# Substitutions in a minibinder against an Immunity protein 63 domain

The target is an Immunity protein 63 domain-containing protein from Chloroflexota.

Target sequence: MMLTLSEIEARVNQLAQKIGAPQNILPTYGYSEQSARPHVEVSSVAYSYVIAERGQELSRYETFDLDELFYRIFADVTFELSIKYELTHRIKIQDSRSIHFQRQVELLSMLSPAWAERESQEHEEILKRYPFDDSASI

Starting binder sequence: MDYFEELIELLSNDKDVKKEGNKYELEKKNVKIKAVTLGKNLIIISLKINGKEFFIYYVRHHDSYYGIVRDDDGERKLSRFEILELILEALESD

Predicted structure:
């Protein structure tokens, strides 16, 4: 049984409060601002997490699983928070990922240890392909 | 086309942008660009256009890209359209 948009919004707000996420980096519900800000749609069979801009659908992630939906939302929310944290704590001669990868996992762990572990595994895969490189800094 | 690749092609194909390894630079009277890439995972861009400064962080995460910009008003998410428009404005300035 699918949650309503209002129920999804309430749960997202509860989780956002735990990590201090401001309202403007959370998705919208049932409509698109036609911007980089994602929105959530609900059908009888799926939850969708969508980015649309200038009349074009740029991405769509669909799942019937609430945990998957909230993970996808909060992987994005914590990623944005971690990047903003890194930008205010930048070390110009250091690969920025050394700071924001760690910060994102810390934030996710406040919501779900399972989400934090899952995101940490994504970081490990990225680092296998693109190892830390302090020259990729300005 | 991959949005990251589109951005890199824009920088690489401009005749006035100097490339050295993973770094790109342009400096004109009213425009300054510095960018650095890390494969197809990350590009960091420092822009100055007519006295306005932008710091852009464009990064692959999962199957998507996130563009975050810092300017005088703070940090906000930008779409790929907005990032490309900023870069084009900088490249077209004299």
């Amino acid at each position: 049984m699918m949650l309503t948009l209002s129920e999804i919004e309430a749960r997202v707000n509860q989780l956002a409060q735990k990590i201090g996420a401001p309202q403007n980096i959370l998705p919208t519900y049932g409509y698109s601002e036609q911007s980089a800000r994602p929105h959530v749609e609900v059908s009888s069979v799926a939850y969708s997490y969508v980015i649309a801009e200038r009349g074009q659908e740029l991405s769509r992630y669909e799942t019937f699983d609430l945990d998957e939906l909230f993970y996808r939302i909060f992987a994005d929310v914590t990623f944005e928070l971690s990047i903003k944290y890194e930008l205010t704590h930048r070390i110009k001669i250091q690969d920025s990922r050394s700071i924001h990868f760690q910060r994102q996992v810390e934030l996710l762990s406040m919501l779900s240890p399972a989400w934090a572990e899952r995101e940490s595994q994504e970081h490990e895969e990225i680092l296998k392909r693109y190892p830390f490189d302090d020259s990729a800094s300005i | 086309m991959d949005y990251f690749e589109e951005l890199i092609e824009l920088l690489s194909n401009d005749k006035d942008v100097k490339k050295e390894g993973n770094k790109y630079e342009l400096e004109k009277k009213n425009v300054k660009i510095k960018a650095v890439t890390l494969g197809k995972n990350l590009i960091i861009i420092s822009l100055k256009i007519n006295g306005k400064e932008f710091f852009i962080y464009y990064v692959r995460h999962h199957d998507s890209y996130y563009g975050i910009v810092r300017d005088d008003d703070g940090e906000r998410k930008l779409s790929r359209f907005e990032i490309l428009e900023l870069i084009l404005e900088a490249l077209e300035s004299d």

Every structure and outcome below is a computational prediction, with no laboratory measurement behind it.

## Design 1

The starting binder, the first parent, receives Lys77 to Glu and Glu85 to Gln. Lys77, on a strand, forms a salt bridge with target Glu80, and the helical Glu85 forms one with target Arg54.

Judged against the parent, this design's predicted hold on the target is far looser. Glu77 pairs with target Lys84 but brings a negative charge close to Glu80, while Gln85 makes no steady contact. Repulsion probably adds to the loss of both original bridges. Neither substitution is kept.

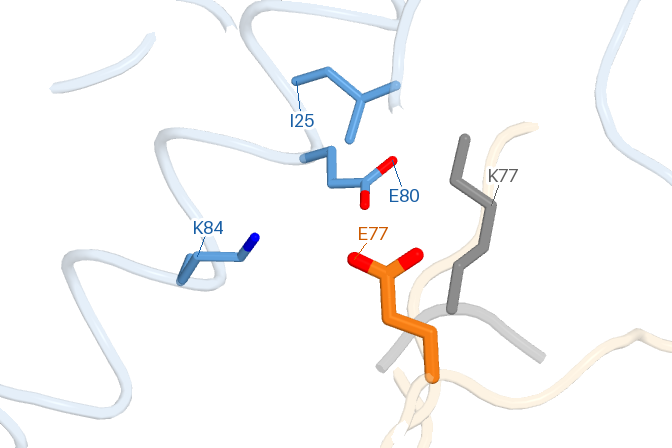
Lys77 to Glu near target Glu80 and Lys84, with the parent laid onto the new pose, the old side chain gray, the new one orange and target residues blue. Each close-up shows one of several predicted models, with close polar atoms joined by dashes; the text goes by what most predictions agree on, which may be fewer bonds.

## Design 2

Two strand residues change, Leu38 to Lys and Tyr66 to Lys. Leu38 packs against target Arg97, Tyr130 and Ala136; Tyr66 only grazes target Phe79.

What the pair produces is much weaker predicted binding. The lysines form salt bridges, Lys38 with target Asp95 and Lys66 with target Asp76, but Lys38 also approaches the positive Arg97, and the binder shifts its pose. The new bridges apparently cannot repay the lost packing and added repulsion. The parent stays.

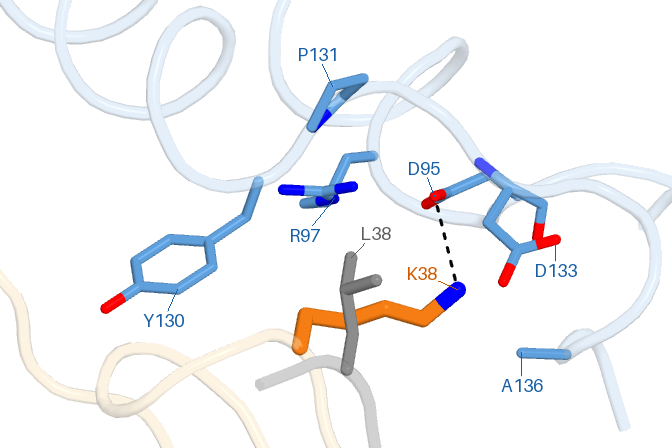
Leu38 to Lys, with target Asp95, Arg97, Tyr130 and Ala136.

## Design 3

The substitutions are Phe55 to Leu, on a strand, and Phe81 to Tyr, in a helix. Phe55 rests on target Leu87, and Phe81 on target Glu53, Arg54 and Leu58.

In silico, the pair should raise affinity for the target. Leu55 keeps Leu87 and also reaches target Arg90, while Tyr81 retains Glu53 and Arg54 but leaves Leu58. Nearby, binder Tyr57 gains contact with target Glu86. Leucine may fit the end of the target helix better, and tyrosine may suit its charged neighbours, but their contributions cannot be separated. This design becomes the parent.

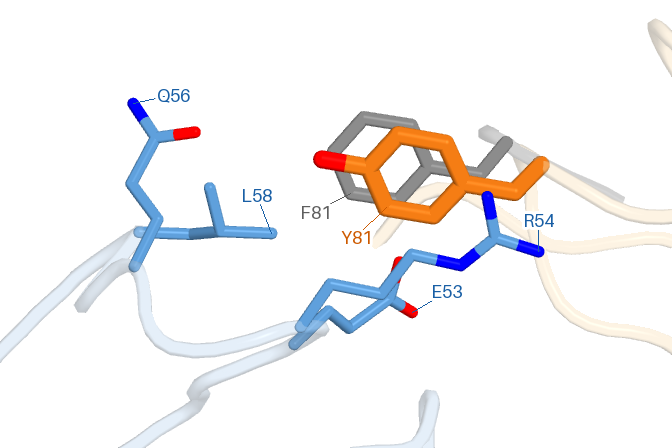
Phe81 to Tyr, with target Glu53, Arg54, Gln56 and Leu58.

## Design 4

Ile68 to Asp is combined with Ser79 to Glu. Ile68 projects from a strand onto Ile83 and Lys84 of a target helix, while the loop residue Ser79 lightly brushes target Ala36 and Glu53.

With these substitutions, interaction with the target is predicted to be strongly disfavoured. Asp68 has no steady partner, Glu79 lies against target Ser35 and the like-charged Glu53, and the pose shifts. Lost hydrophobic packing and charge repulsion are both plausible causes. The design is discarded.

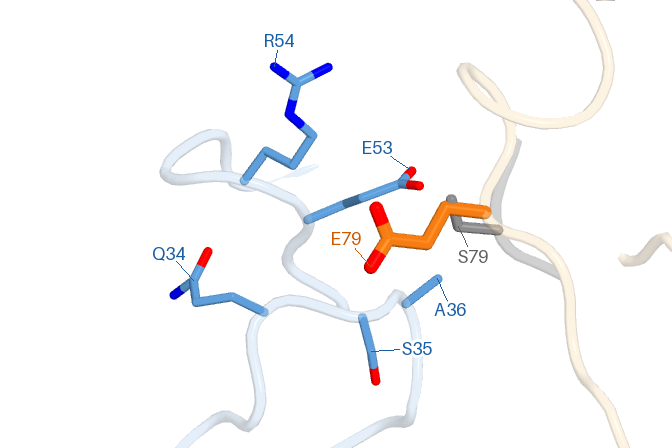
Ser79 to Glu, with target Ser35, Ala36, Glu53 and Arg54.

## Design 5

Two loop residues change, Asn41 to His and His62 to Lys. Asn41 has only marginal contact with target Ile126, and His62 packs against target Arg72.

Compared with the parent, the modelled grip is firmer. His41 hydrogen-bonds to target Arg97 and packs against it, Ile126 and Tyr130. Lys62 keeps Arg72, hydrogen-bonds to target Tyr71 and forms salt bridges with target Glu119 and Glu122. A long, positive side chain seems well matched to these acids, although the histidine ring may contribute too. Both substitutions pass into the new parent.

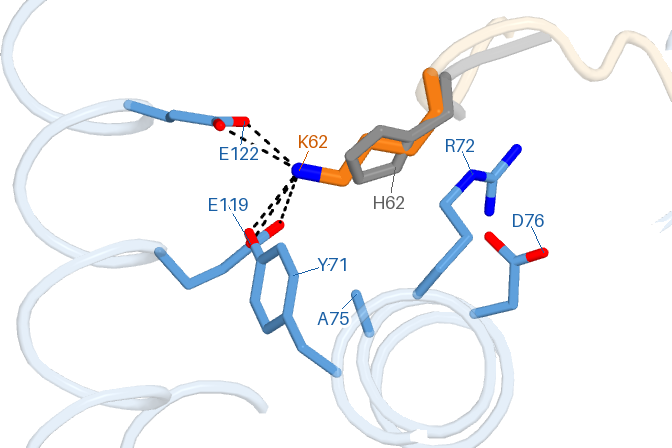
His62 to Lys, with target Tyr71, Arg72, Glu119 and Glu122.

## Design 6

Here the substitutions are Lys40 to Asp and Lys77 to Arg. Lys40, in a loop, lies against target Tyr130; Lys77 touches target Ala36 and pairs with target Glu80.

The result is essentially unaltered predicted binding. Asp40 keeps Tyr130 and adds a salt bridge to target Arg129. Arg77 preserves the lysine's contacts and hydrogen-bonds to the Ala36 backbone. Retaining the positive charge probably makes arginine acceptable, but the added bonds bring no clear net gain. The parent is unchanged.

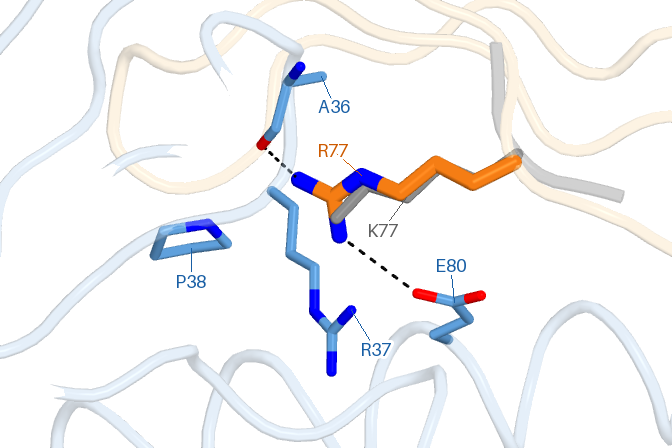
Lys77 to Arg, with target Ala36, Pro38 and Glu80.

## Design 7

Leu38 to His is paired with Glu75 to Ala, both on strands. Leu38 packs against target Arg97 and Ala136, and Glu75 against target Lys84.

By calculation, the pair should lower affinity sharply. His38 keeps both neighbours and hydrogen-bonds to Arg97 and the Ala136 backbone. Ala75 still touches Lys84, though binder Ile68 no longer does. The contacts explain little of so large a loss; burying a polar ring or removing an acid near Lys84 may be costly. Neither change is kept.

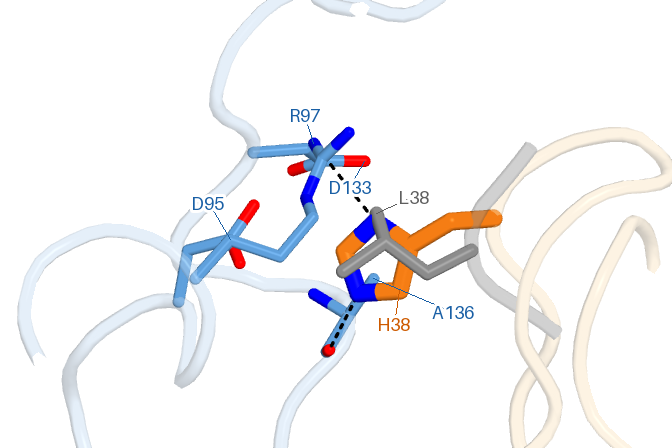
Leu38 to His, with target Asp95, Arg97, Asp133 and Ala136.

## Design 8

Two acids are replaced, Glu75 to Asp and Glu85 to Asn. Glu75 lies against target Lys84, and Glu85 forms its salt bridge with target Arg54.

In this design, the predicted interaction is largely unaffected. Asp75 maintains the Lys84 contact, whereas Asn85 has no lasting partner. The Arg54 bridge therefore seems dispensable, which points to Lys77 to Glu as the likelier cause of the loss in design 1. The parent is retained.

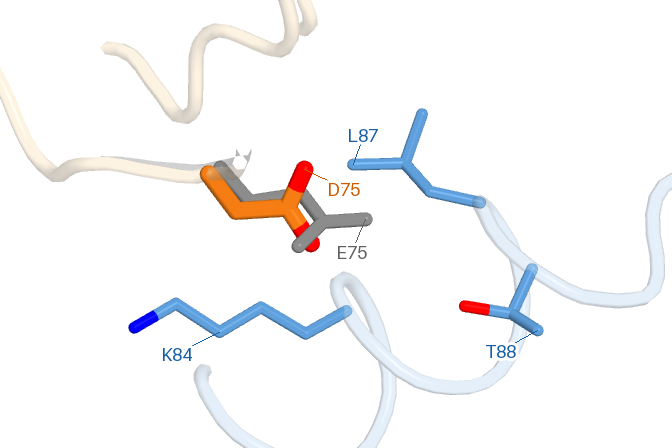
Glu75 to Asp, with target Lys84, Leu87 and Thr88.

## Design 9

The strand substitutions are Ser46 to Thr and Ile68 to Val. Ser46 just reaches target Ile138, while Ile68 packs against Glu80, Ile83 and Lys84 on the target helix.

Relative to the parent, the computed hold is looser. Thr46 now packs on Ile138, but Val68 loses steady contact with the target, and binder Tyr57 leaves target Glu86 and Leu87. Valine is hydrophobic but one carbon smaller than isoleucine, so reach probably matters here. The design is set aside.

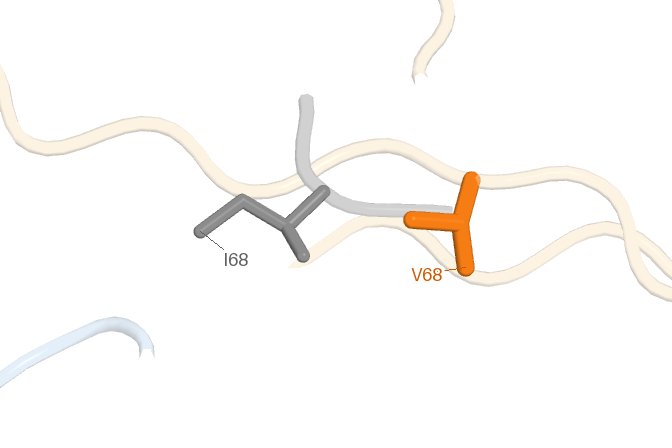
Ile68 to Val, with the parent laid onto the new pose and no target residue close enough to be drawn.

## Design 10

Val36 to Ala and Leu38 to Phe alter the same strand. Val36 packs against Ala136, Ser137 and Ile138 in the target's terminal loop, and Leu38 against target Arg97 and Ala136.

Together they produce weaker modelled binding. Ala36 only skims Ala136 and Ile138. Phe38 keeps leucine's partners and extends to target Asp95, while binder His41 loses Arg97. Alanine may be too small, phenylalanine too bulky, or both. The parent stays.

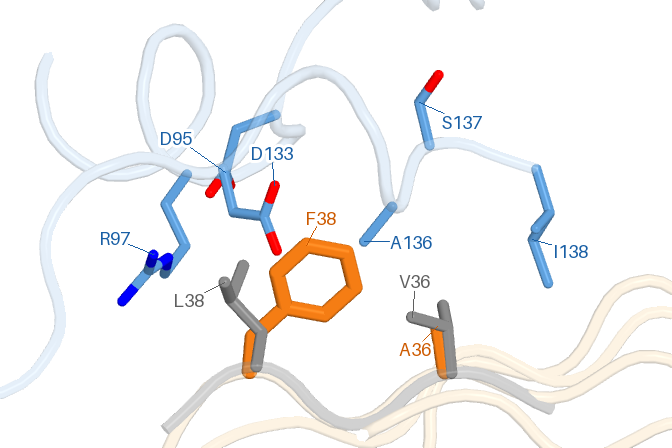
Val36 to Ala and Leu38 to Phe, with target Asp95, Arg97, Ala136 and Ile138.

## Design 11

Leu55 to Ile and Arg70 to Lys fall on neighbouring strands. Leu55 touches target Leu87 and Arg90; Arg70 packs on Leu87 and hydrogen-bonds to its backbone.

In silico, the pair should not appreciably alter affinity. Both new residues still pack on Leu87, although the Arg90 contact and the backbone hydrogen bond disappear. Covering Leu87 appears to matter more than either lost contact. The substitutions are not adopted.

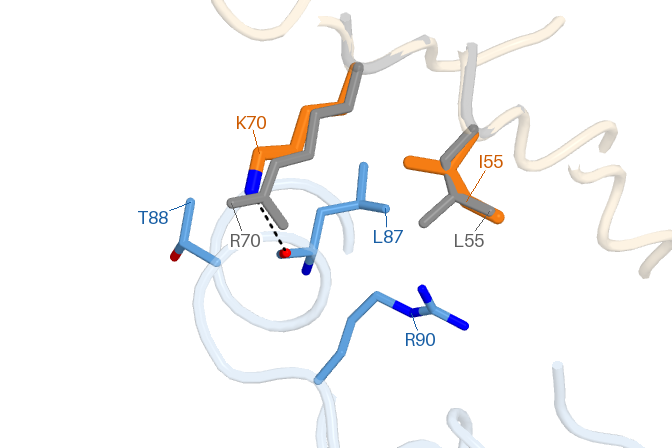
Leu55 to Ile and Arg70 to Lys, with target Leu87, Thr88 and Arg90.

## Design 12

Leu38 to Met accompanies Ile68 to Thr. In the parent, Leu38 rests on target Arg97 and Ala136, and Ile68 on target Glu80, Ile83 and Lys84.

Under these substitutions, association is expected to be heavily disfavoured. Met38 keeps both contacts and adds target Asp95, but Thr68 makes no steady contact. Like aspartate and valine, threonine seems too short to reach the helix, though methionine may share responsibility. Both are dropped.

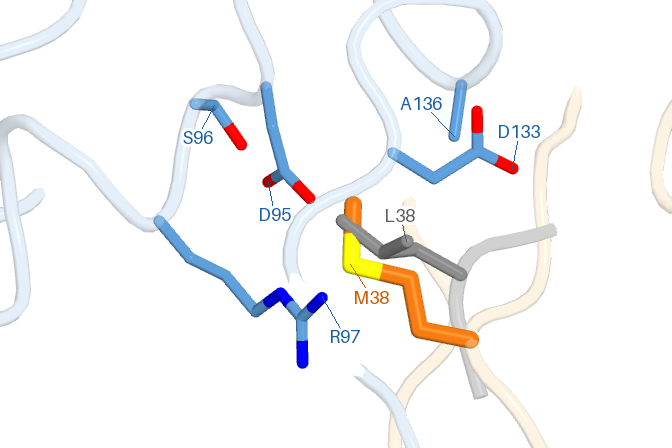
Leu38 to Met, with target Asp95, Ser96, Arg97 and Ala136.

## Design 13

Val36 to Ile is combined with Leu38 to Phe. Val36 contacts target Ala136, Ser137 and Ile138, while Leu38 contacts target Arg97 and Ala136.

Set beside the parent, this design has a looser predicted hold. Ile36 preserves all of valine's partners, and Phe38 again extends to target Asp95, so missing contacts do not explain the result. Phenylalanine is common to designs 10 and 13, making it the likelier cause, though it is never tested alone. The parent remains.

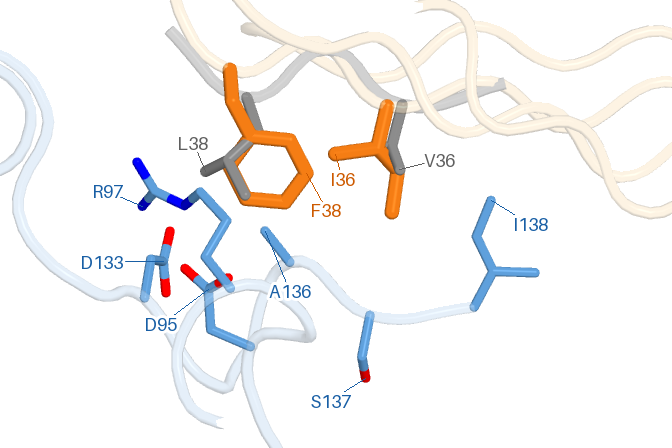
Val36 to Ile and Leu38 to Phe, with target Asp95, Arg97, Ala136 and Ile138.

## Design 14

Two histidines change, His41 to Asp and His61 to Tyr. His41 packs on target Arg97, Ile126 and Tyr130 and hydrogen-bonds to Arg97. His61, on a strand, packs on target Ala75, Asp76 and Phe79 and hydrogen-bonds to Asp76 and target Glu119.

What follows is weaker computed binding. Asp41 pairs with target Arg129 and keeps Tyr130, but gives up Arg97 and Ile126. Tyr61 loses Asp76 while hydrogen-bonding to target Gln104, Glu119 and the Ala75 backbone. The new polar bonds may not compensate for the fit of the histidine rings. Neither substitution is kept.

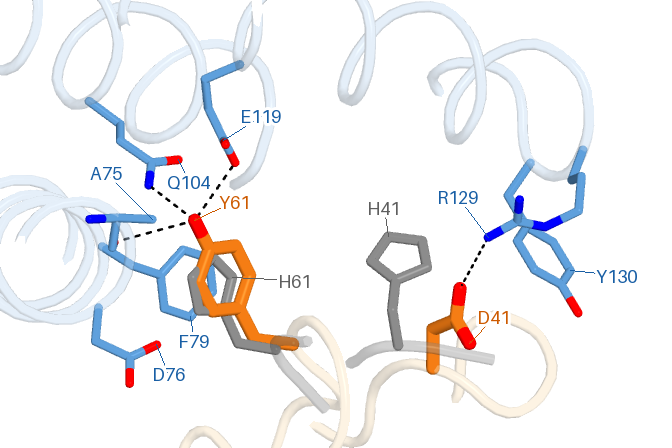
His41 to Asp and His61 to Tyr, with target Ala75, Asp76, Gln104, Glu119, Arg129 and Tyr130.

## Design 15

The substitutions, both on strands, are Lys34 to Ala and Lys77 to His. Lys34 grazes target Ile138; Lys77 touches target Ala36 and forms the salt bridge with target Glu80.

According to the prediction, affinity should fall steeply. Ala34 still grazes Ile138, while His77 leaves Ala36 and offers Glu80 only a hydrogen bond. Binder His41 also loses target Arg97. Histidine is short and mostly uncharged, so the results with Glu, Arg and His all suggest a need for a long, positive residue at position 77. The design is discarded.

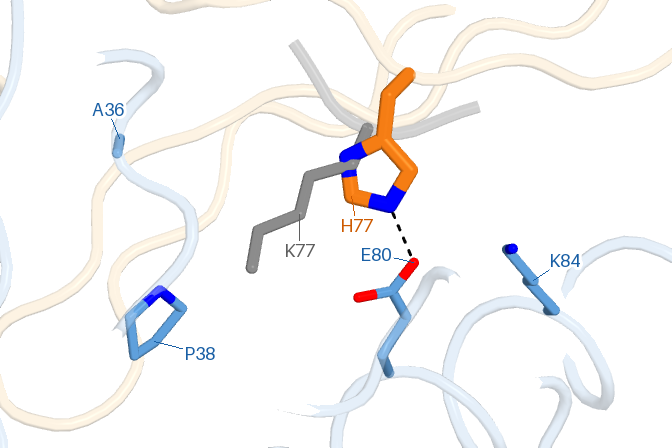
Lys77 to His, with target Ala36, Pro38, Glu80 and Lys84.

## Design 16

Gly39 to Thr, at the end of a strand, is paired with Lys40 to Asp in the adjoining loop. Gly39 has only slight contact with target Tyr130, and Lys40 packs against it.

With this pair, the modelled interaction is favoured. Thr39 packs on target Arg97 and Tyr130, while Asp40 forms a salt bridge with target Arg129 and a hydrogen bond with Tyr130. Binder His41 releases Arg97, binder Leu42 takes it up, and binder Tyr57 gains target Ser96 and His100. Asp40 brought no net gain in design 6, so threonine may be filling space left by glycine, alone or in cooperation with the aspartate. Both substitutions are kept.

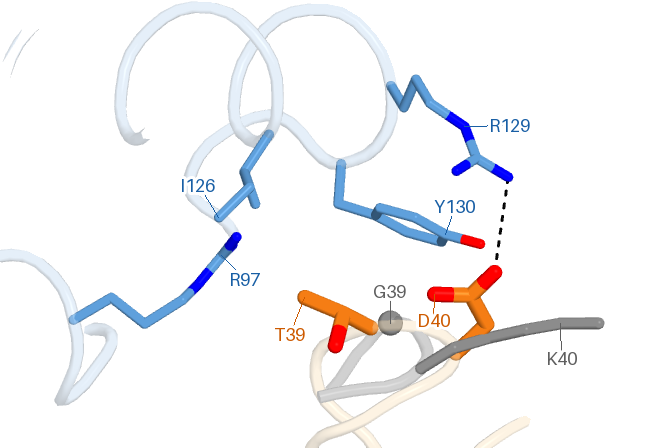
Gly39 to Thr and Lys40 to Asp, with target Arg97, Ile126, Arg129 and Tyr130.

## The final binder

Design 16 is the best overall, with a confidently modelled interface and far better predicted binding than the start. It carries Gly39 to Thr, Lys40 to Asp, Asn41 to His, Phe55 to Leu, His62 to Lys and Phe81 to Tyr.

Final sequence: MDYFEELIELLSNDKDVKKEGNKYELEKKNVKIKAVTLTDHLIIISLKINGKEFLIYYVRHKDSYYGIVRDDDGERKLSRYEILELILEALESD

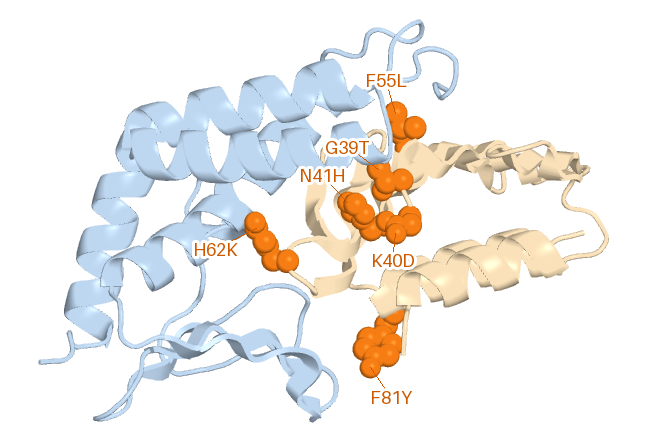
The final complex, with the target pale blue, the binder pale orange and the side chains that differ from the start as orange spheres.

## What the target wants from a binder

The predictions favour a binder sheet that covers the target helix from Phe79 to Leu87 with hydrophobic side chains. Binder Tyr57, Val59 and Ile68 provide much of this cover, with leucine or isoleucine at position 55. Against target Arg97 and the terminal loop, they favour binder Val36 and Leu38, followed by threonine, aspartate and histidine at positions 39 to 41, facing target Ile126, Arg129 and Tyr130.

The target's acids are best met by positive side chains: lysine at binder position 62 for Glu119 and Glu122, and lysine or arginine at 77 for Glu80. Binder His61, which bonds to target Asp76, is worth retaining, whereas binder Glu85 appears replaceable.

The predictions argue against shortening binder Ile68, replacing Leu38 with charged, aromatic or longer residues, and placing acids beside target Glu80 or Glu53. Because substitutions come in pairs, each preference is an inference, but added salt bridges and hydrogen bonds repeatedly fail to rescue designs that disturb close packing or bring like charges together.